Interviewer: A phenylalanine in a loop near the N-terminus stands out at this site. It belongs to our target, a type I restriction modification DNA specificity domain-containing protein from Bacteroidales.

The target sequence is: MSEIELPFEIPSSWSLARLNAVCQLTDGLKATGKQCLLDAKYLRGKSSGTIVEQGKLVYKGDNIVLVDGENSGEVFIVPQDGYMGSTFKQLWISSSMYEPYILAFIQFYKETLRNSKKGAAIPHLNKELFYGLIIGIPPFQEQKRIVQKIELSAQLLK

The starting nanobody is: QVQLQESGGGLVQAGGSLRLSCAASGRNPFFLFMGWYRQAPGKERELVATITILDDTKYADSVRGRFTIARDNAKNTVYLQMNSLNPEDTAVYYCNALLGFAASPDGLDYWGQGTQVTVSS

Here is the predicted structure of the unmutated complex.
């Protein structure tokens, strides 16, 4: 029995997968020692930062996703080693994927993924939806071209 | 929520031509994959043509060489140019889209309401 059945055909060079096959939301590794706290205010340039003595360590270049608050679903590229804030999860992306393709996917679905249930006061990232979304996986070079086309189309949209 | 609206159907004599349109509306109506399907009375819905965001196309054997699918990203519209029509092409034509990067959170695909094409002999 197929896990994913479609009422239409997709290109033979494409595959379909649940998002959890190609990326994961993880907790960073707990560590001790002085590091800058990389919370949302700091990462947006709205605070000078705070040194704390322990936390979940992330490294320059890592991807982190805001999972709580008004801007849930926003992805940051870590600018320096430090402890990620409590409102983040680390985003692991399979090396088989073109990272900007996954980031564009998340950005495109950001509003849908940031879903406060009716009556909830604070938005949060819907992790069940995140892992369950079906993503089309073209060959790596097509992923690059798709990202380029999306960027060009965004310039044409007003 | 994305909506798809077909237009351009109608009555045409055998050998004639029609051009169907499917306009996508809504927030950020990017579609990676769109297709045209048709359903004649008493038959199952069948694929006619598909196009990807990279303009790769595929056609059912019954329409290859007669139909052309194309897209206009500036208008968020996909077209089906149908030439050399015959009575066997009579059906309700539906457009279908896989919006964004794959299936939407509300389902695997979006469908329009359909537009009737009738080819008289």
């Amino acid at each position: 029995m197929s896990e994913i059945e479609l009422p239409f055909e997709i290109p033979s060079s494409w595959s379909l997968a649940r998002l959890n096959a190609v990326c994961q939301l993880t907790d960073g590794l707990k560590a001790t020692g002085k590091q800058c706290l990389l919370d949302a205010k700091y990462l947006r340039g709205k605070s000078s930062g705070t040194i704390v003595e322990q936390g979940k360590l992330v490294y320059k270049g890592d991807n982190i996703v805001l999972v709580d608050g008004e801007n849930s679903g926003e992805v940051f590229i870590v600018p320096q080693d430090g402890y990620m804030g409590s409102t983040f999860k680390q985003l692991w992306i399979s090396s088989s994927m073109y990272e900007p393709y996954i980031l564009a996917f998340i950005q495109f679905y950001k509003e849908t993924l940031r879903n406060s249930k009716k009556g909830a006061a604070i938005p949060h990232l819907n992790k069940e939806l995140f892992y369950g979304l079906i993503i089309g996986i073209p060959p790596f070079q097509e992923q690059k071209r798709i990202v380029q086309k999306i960027e060009l189309s965004a310039q044409l949209l007003k | 929520q994305v909506q798809l609206q077909e237009s351009g159907g109608g009555l045409v004599q055998a050998g004639g031509s029609l051009r169907l349109s499917c306009a996508a509306s809504g927030r950020n109506p990017f579609f990676l994959f769109m297709g045209w399907y048709r359903q004649a009375p008493g038959k199952e819905r069948e694929l006619v043509a598909t196009i990807t965001i990279l303009d790769d196309t595929k056609y059912a054997d019954s329409v290859r060489g007669r139909f052309t699918i194309a897209r206009d990203n500036a208008k968020n519209t996909v077209y089906l140019q149908m030439n050399s029509l015959n009575p066997e092409d009579t059906a309700v034509y539906y457009c279908n889209a896989l919006l964004g990067f794959a299936a939407s959170p509300d389902g695997l695909d979006y469908w329009g309401q359909g537009t009737q094409v009738t080819v008289s002999s």

How do they meet?

Designer: That phenylalanine, the target's F8, lies against the binder's framework, CDR1 and CDR3. CDR2 meets the target helix bearing I146, while CDR1 and CDR3 reach the one bearing F108. Numbering is sequential along each chain, without an antibody scheme. Structures and outcomes alike are computed rather than measured, with binding changes reflecting how a prediction model rates each variant's interface.

Interviewer: Take the replacement A102W in CDR3, where alanine rests on the target's I134.

Designer: It scores below the starting design, which remains our template, the best so far. The model cannot place this candidate with confidence, perhaps because an indole needs more room than a methyl group.

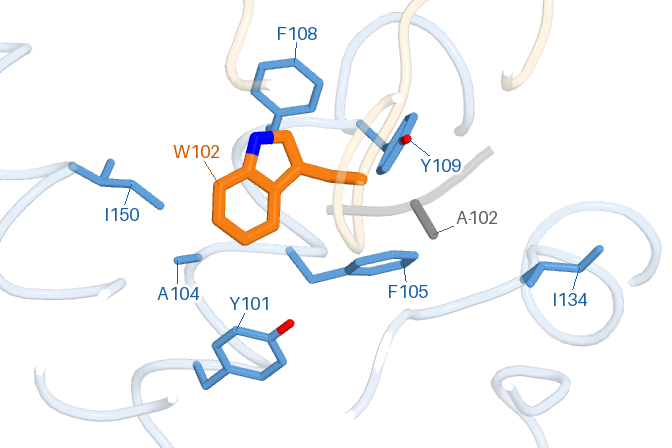
A102W laid onto the earlier pose near target F105, F108 and I134, with the old side chain gray, the new one orange and target residues blue. Only one of the repeated predictions is pictured each time, with dashes for its possible hydrogen bonds; the text follows the consensus of the predictions, so the two can differ.

Interviewer: What about K58H in CDR2? The lysine forms a salt bridge with the target's E9.

Designer: Predicted affinity is about the same, so the template stands. Histidine makes no lasting contact, while the binder's L47 now meets E9. The salt bridge seems dispensable.

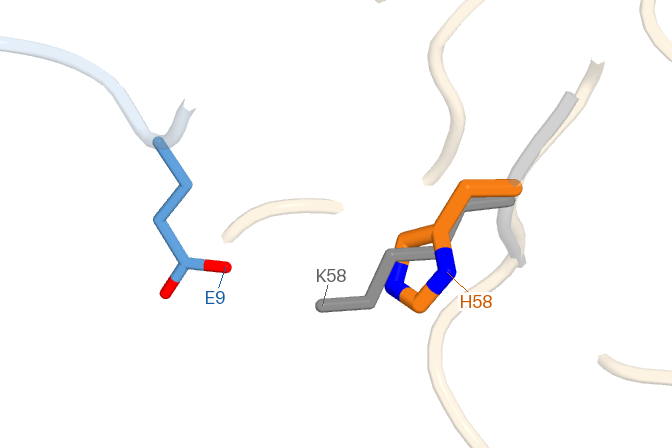
K58H beside target E9.

Interviewer: Consider I53Y, N96I and A102Y together. In CDR2, I53 contacts target I146 and K149, with a backbone hydrogen bond to the lysine. In CDR3, N96 grazes target F8 and A102 touches target I134.

Designer: The set is expected to reduce affinity and is dropped. No reliable pose emerges. The tyrosines could cause crowding, but no single replacement can be blamed.

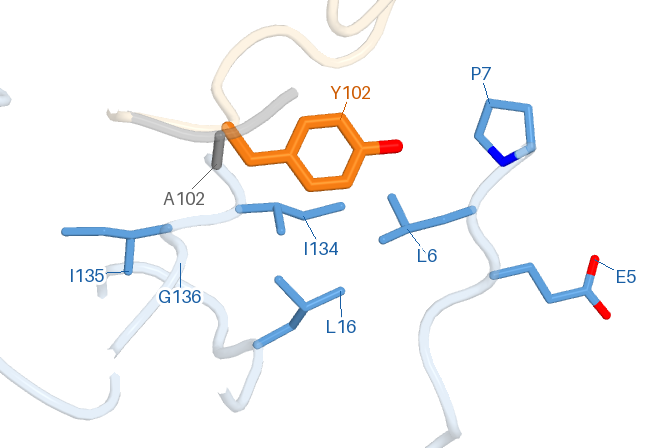
A102Y with target L6, L16 and I134.

Interviewer: And F33I in CDR1, where the ring lies against target F8, I10 and P11?

Designer: That scores above the template and replaces it. Isoleucine contacts target I10 and W14, and the binder's P29 reaches target F108. A compact, branched hydrocarbon probably fits this nonpolar patch better than a flat ring.

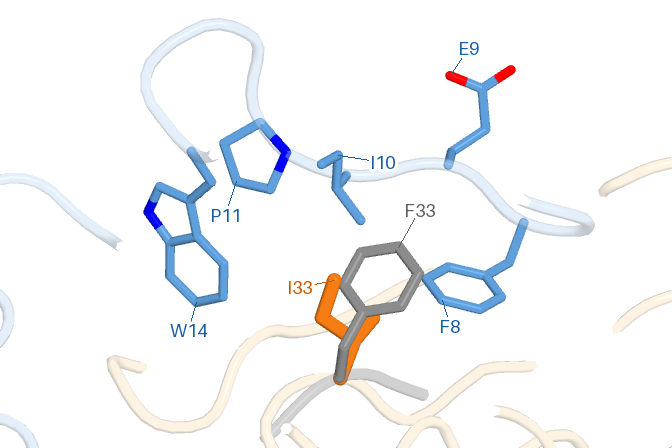
F33I among target F8, I10, P11 and W14.

Interviewer: In CDR3, D109 sits against target P7 and F8. What does D109L do?

Designer: It is expected to reduce affinity, so aspartate stays. Leucine touches the same residues, but the binder's A102 loses a backbone hydrogen bond to target I134. Aspartate may help hold the loop's shape.

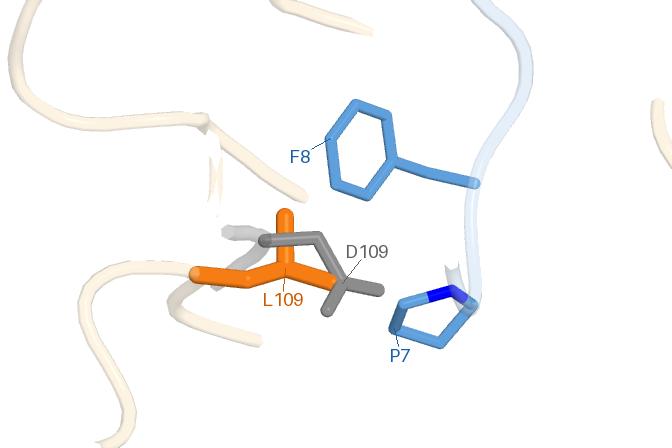
D109L next to target P7 and F8.

Interviewer: How does L32P fare? That CDR1 leucine lies between target W14 and I146.

Designer: It scores far below the template, and we leave it behind. The pose becomes uncertain. Proline shortens the hydrophobic reach and constrains the backbone, and either could unsettle CDR1.

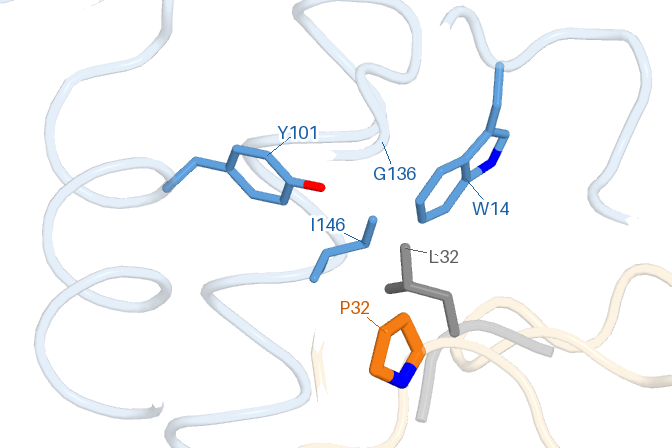
L32P near target W14 and I146.

Interviewer: Now L54Y, F101H and D109N. The binder's L54, in CDR2, lies along target E142, R145, I146 and K149. Its F101, in CDR3, meets target F105, F108 and Y109, and its D109 meets target P7 and F8.

Designer: This candidate is expected to reduce affinity sharply and is discarded. It has no dependable pose. A polar histidine may suit that aromatic cluster poorly, though the replacements cannot be separated.

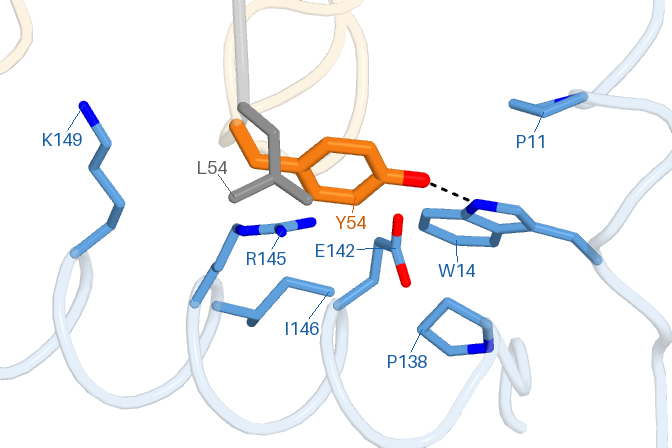
L54Y with target E142, R145, I146 and K149.

Interviewer: What of A102V? In this template, the alanine's backbone hydrogen-bonds to the backbone of target I134.

Designer: It scores below the template, so alanine remains. Valine contacts target L16 and G136 instead of making that bond. Since tryptophan also scores lower, the position seems to prefer something small.

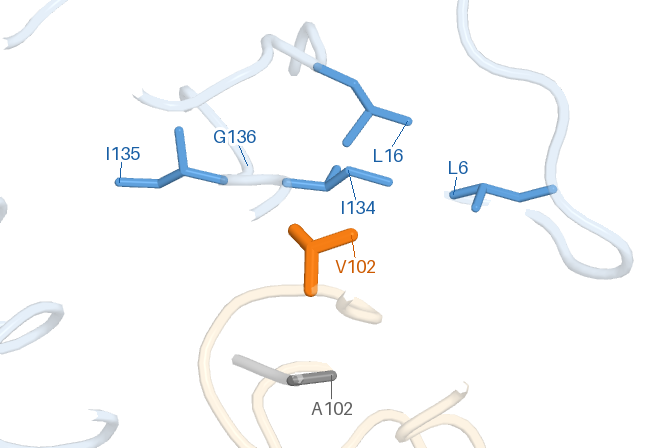
A102V near target L16, I134 and G136, with the old binder laid onto the new pose.

Interviewer: Take I33T, where isoleucine contacts target I10 and W14.

Designer: A reduction in affinity is expected, and we keep isoleucine. Threonine only brushes target E9 and W14. It is branched too, but probably too short and polar for the patch.

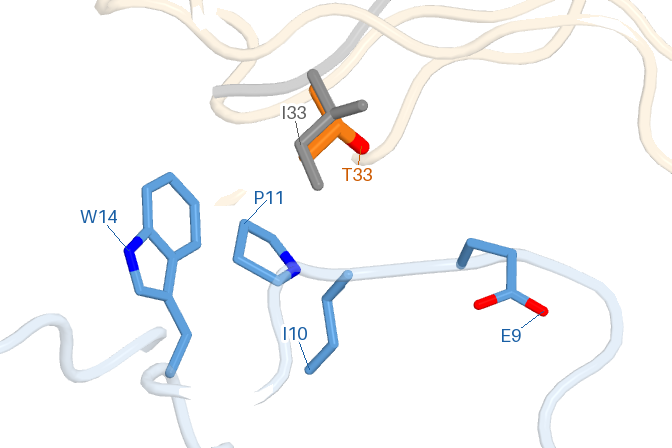
I33T with target E9, I10 and W14.

Interviewer: And L98G in CDR3? The leucine leans on the target's F8.

Designer: It is expected to enhance affinity and becomes the template. Glycine hardly reaches F8, but the pose shifts, and the binder's L99 gains target F8 and W14. Removing a side chain may let its neighbour settle more closely, although some contacts elsewhere are lost.

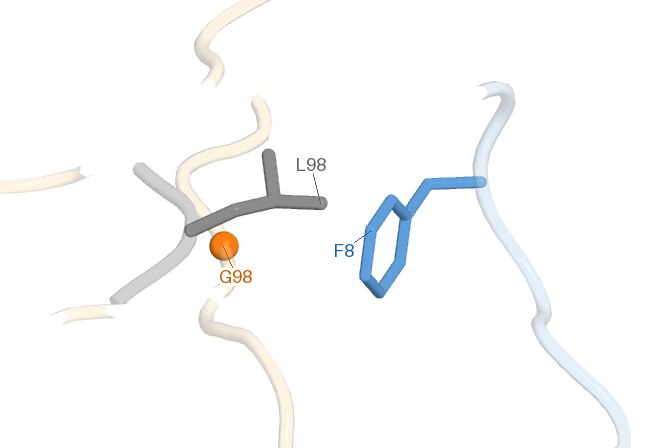
L98G beside target F8.

Interviewer: The binder's D109 now rests on target F8. What happens with D109R?

Designer: The candidate scores below the template and is set aside. Arginine meets target P7 instead, and the binder's N96 also loses F8. As with leucine, the cost may lie in giving up a short, acidic side chain.

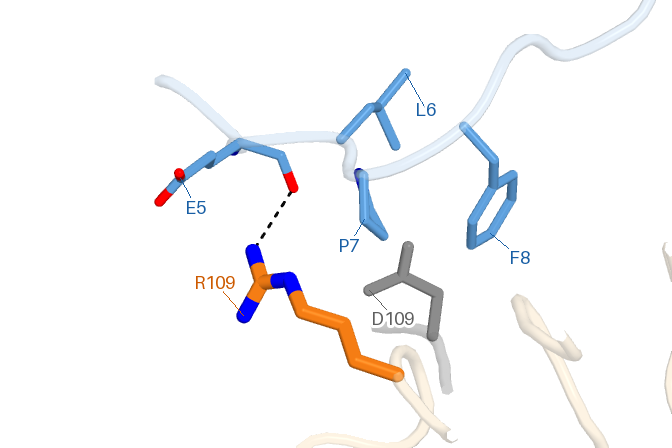
D109R near target P7 and F8.

Interviewer: Consider N28F, F30I and D106S. In CDR1, N28 skims target L157, and F30 contacts target F108, I150 and S153. D106, in CDR3, has no consistent partner.

Designer: Together they score above the template, and all are carried forward. The new F28 lies on target F108 and E111, I30 keeps target F108 and I150, and S106 remains unengaged. The binder's A102 gains target F105 and Y109, plus a backbone hydrogen bond to T112. Better coverage of that helix may explain the gain, but no replacement can take individual credit.

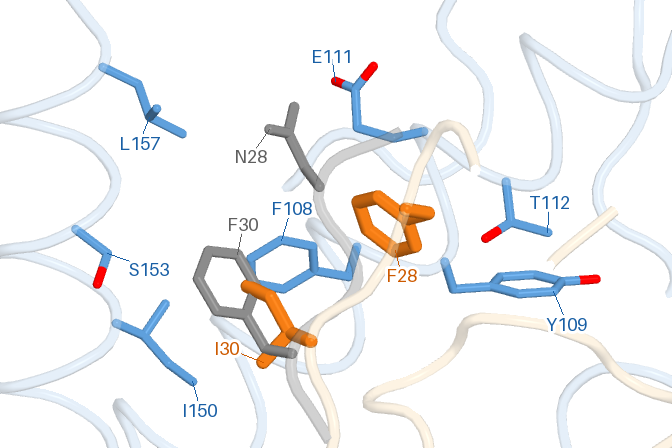
N28F and F30I with target F108, E111 and I150.

Interviewer: What about L32P, N96L and L99F? L32 touches target W14 and I146, N96 touches target F8, and L99, in CDR3, touches target F8, W14 and L16.

Designer: They are expected to reduce affinity, so the template holds. The pose moves: P32 keeps only target I146, L96 loses contact, and F99 goes to target Y101, A104, F105 and F108. Those new contacts may not repay the losses around F8 and W14. Proline already scores poorly alone in an earlier template, so the other replacements are hard to judge.

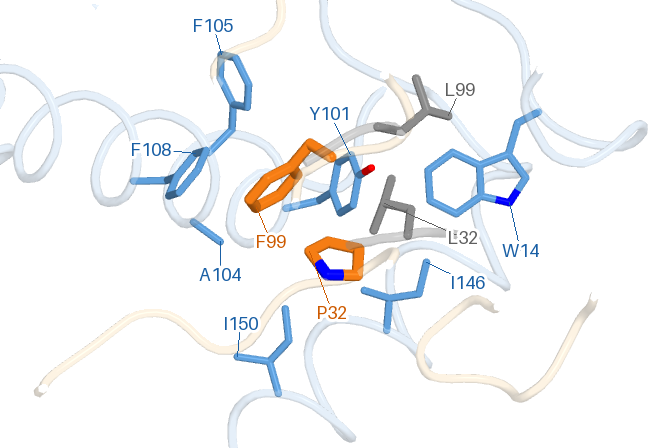
L99F and L32P with target W14, F105, F108 and I146.

Interviewer: The binder's G98 barely reaches target F8. How does G98R compare?

Designer: It scores below the template, and glycine stays. Arginine lies against F8, but the binder's I33 and framework Y37 lose their hold on it. Like leucine, it may take space that other residues use better.

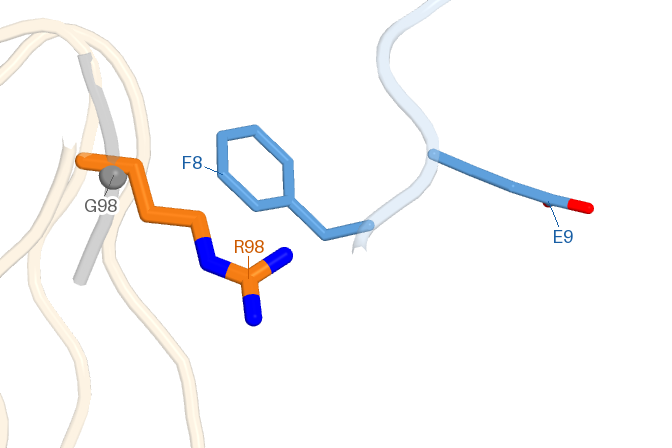
G98R beside target F8 and E9.

Interviewer: And F28L, where the binder's ring covers target F108 and E111?

Designer: Affinity is expected to be essentially unchanged, and the template is retained. Leucine makes no stable contact, which suggests the ring's contacts add little in themselves.

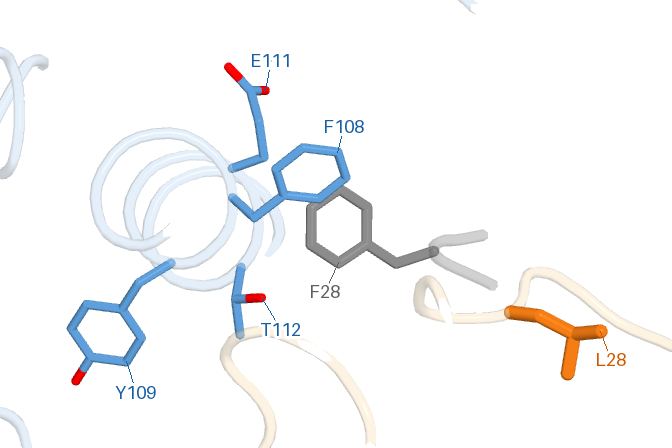
F28L near target F108 and E111.

Interviewer: In CDR3, the binder's L108 contacts target F8 and I134. What does L108W give?

Designer: An expected reduction in affinity, so leucine remains. Tryptophan adds target L6 and L16, but the binder loses the hydrogen bond from its A102 to target T112 and the contact of its W111 with target P7. The larger ring probably nudges the loop out of place.

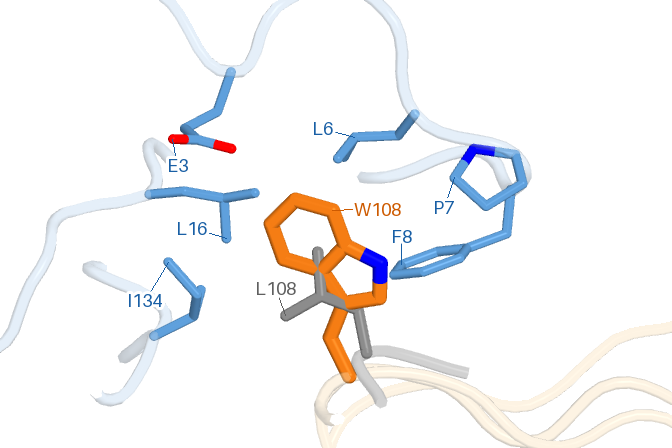
L108W among target L6, F8, L16 and I134.

Interviewer: Take F28N, I30N and F101L. F28 meets target F108 and E111, and I30 meets target F108 and I150. The binder's F101 sits among target Y101, A104, F105, F108 and I150.

Designer: That candidate scores far below the template and is not kept. Its placement is unreliable. Every replacement removes nonpolar surface facing target F108, a plausible cause, though their shares are unknown.

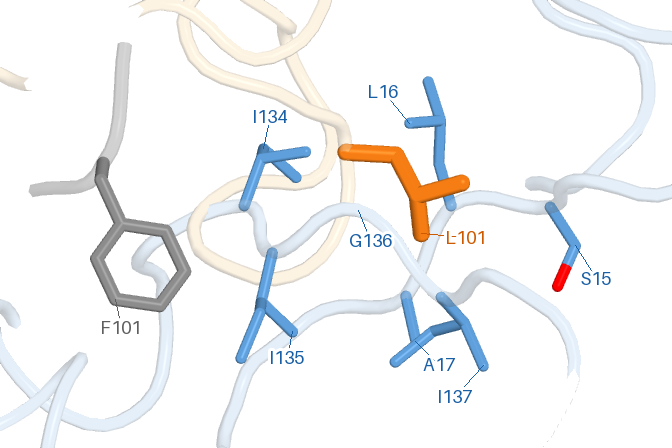
F101L laid onto the earlier pose, with target L16, I134 and G136.

Interviewer: What about L54I, where leucine lies along target E142, R145 and I146?

Designer: It scores about level with the template, which stays. Isoleucine keeps those contacts and adds a backbone hydrogen bond to R145, while the binder's F28 loses target E111. Either aliphatic shape seems to serve.

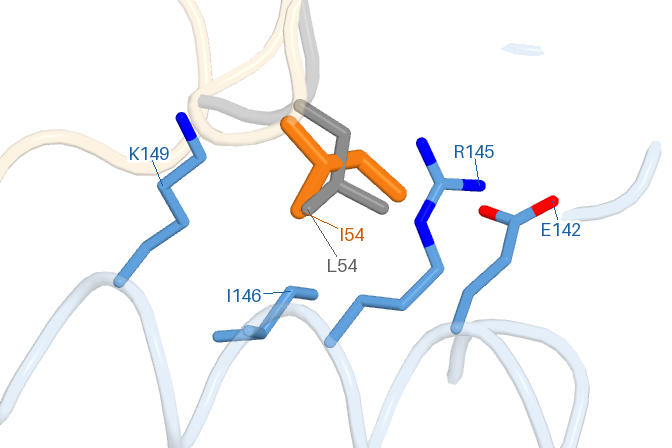
L54I with target E142, R145 and I146.

Interviewer: Which design comes out best overall?

Designer: The one carrying N28F, F30I, F33I, L98G and D106S. It scores far above the start, and its predicted interface is confident.

Its sequence is: QVQLQESGGGLVQAGGSLRLSCAASGRFPIFLIMGWYRQAPGKERELVATITILDDTKYADSVRGRFTIARDNAKNTVYLQMNSLNPEDTAVYYCNAGLGFAASPSGLDYWGQGTQVTVSS

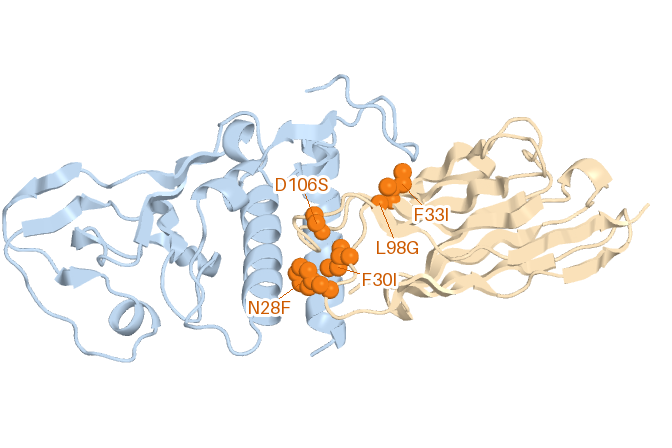
The final complex, with the target pale blue, the binder pale orange and side chains that differ from the start as orange spheres.

Interviewer: So what does this target want from a binder?

Designer: The predictions favor well-fitted nonpolar contact in three regions. Around target F8, I10 and W14, the binder uses leucines at 32, 99 and 108, isoleucine at 33 and framework Y37, with glycine at 98 apparently leaving room. Against the helix bearing target F105 and F108, it uses I30, an aromatic F101 and a small A102, though the first two are never varied alone. Along the helix bearing target I146, it uses I53 and either leucine or isoleucine at 54, with D55 pairing with target K149.

The binder's 28 tolerates leucine and its 58 histidine, while its 109 scores best as aspartate. The predictions argue against proline at 32, threonine at 33, bulk at 98 or 102, tryptophan at 108, and stripping away the nonpolar cover over the target's F108.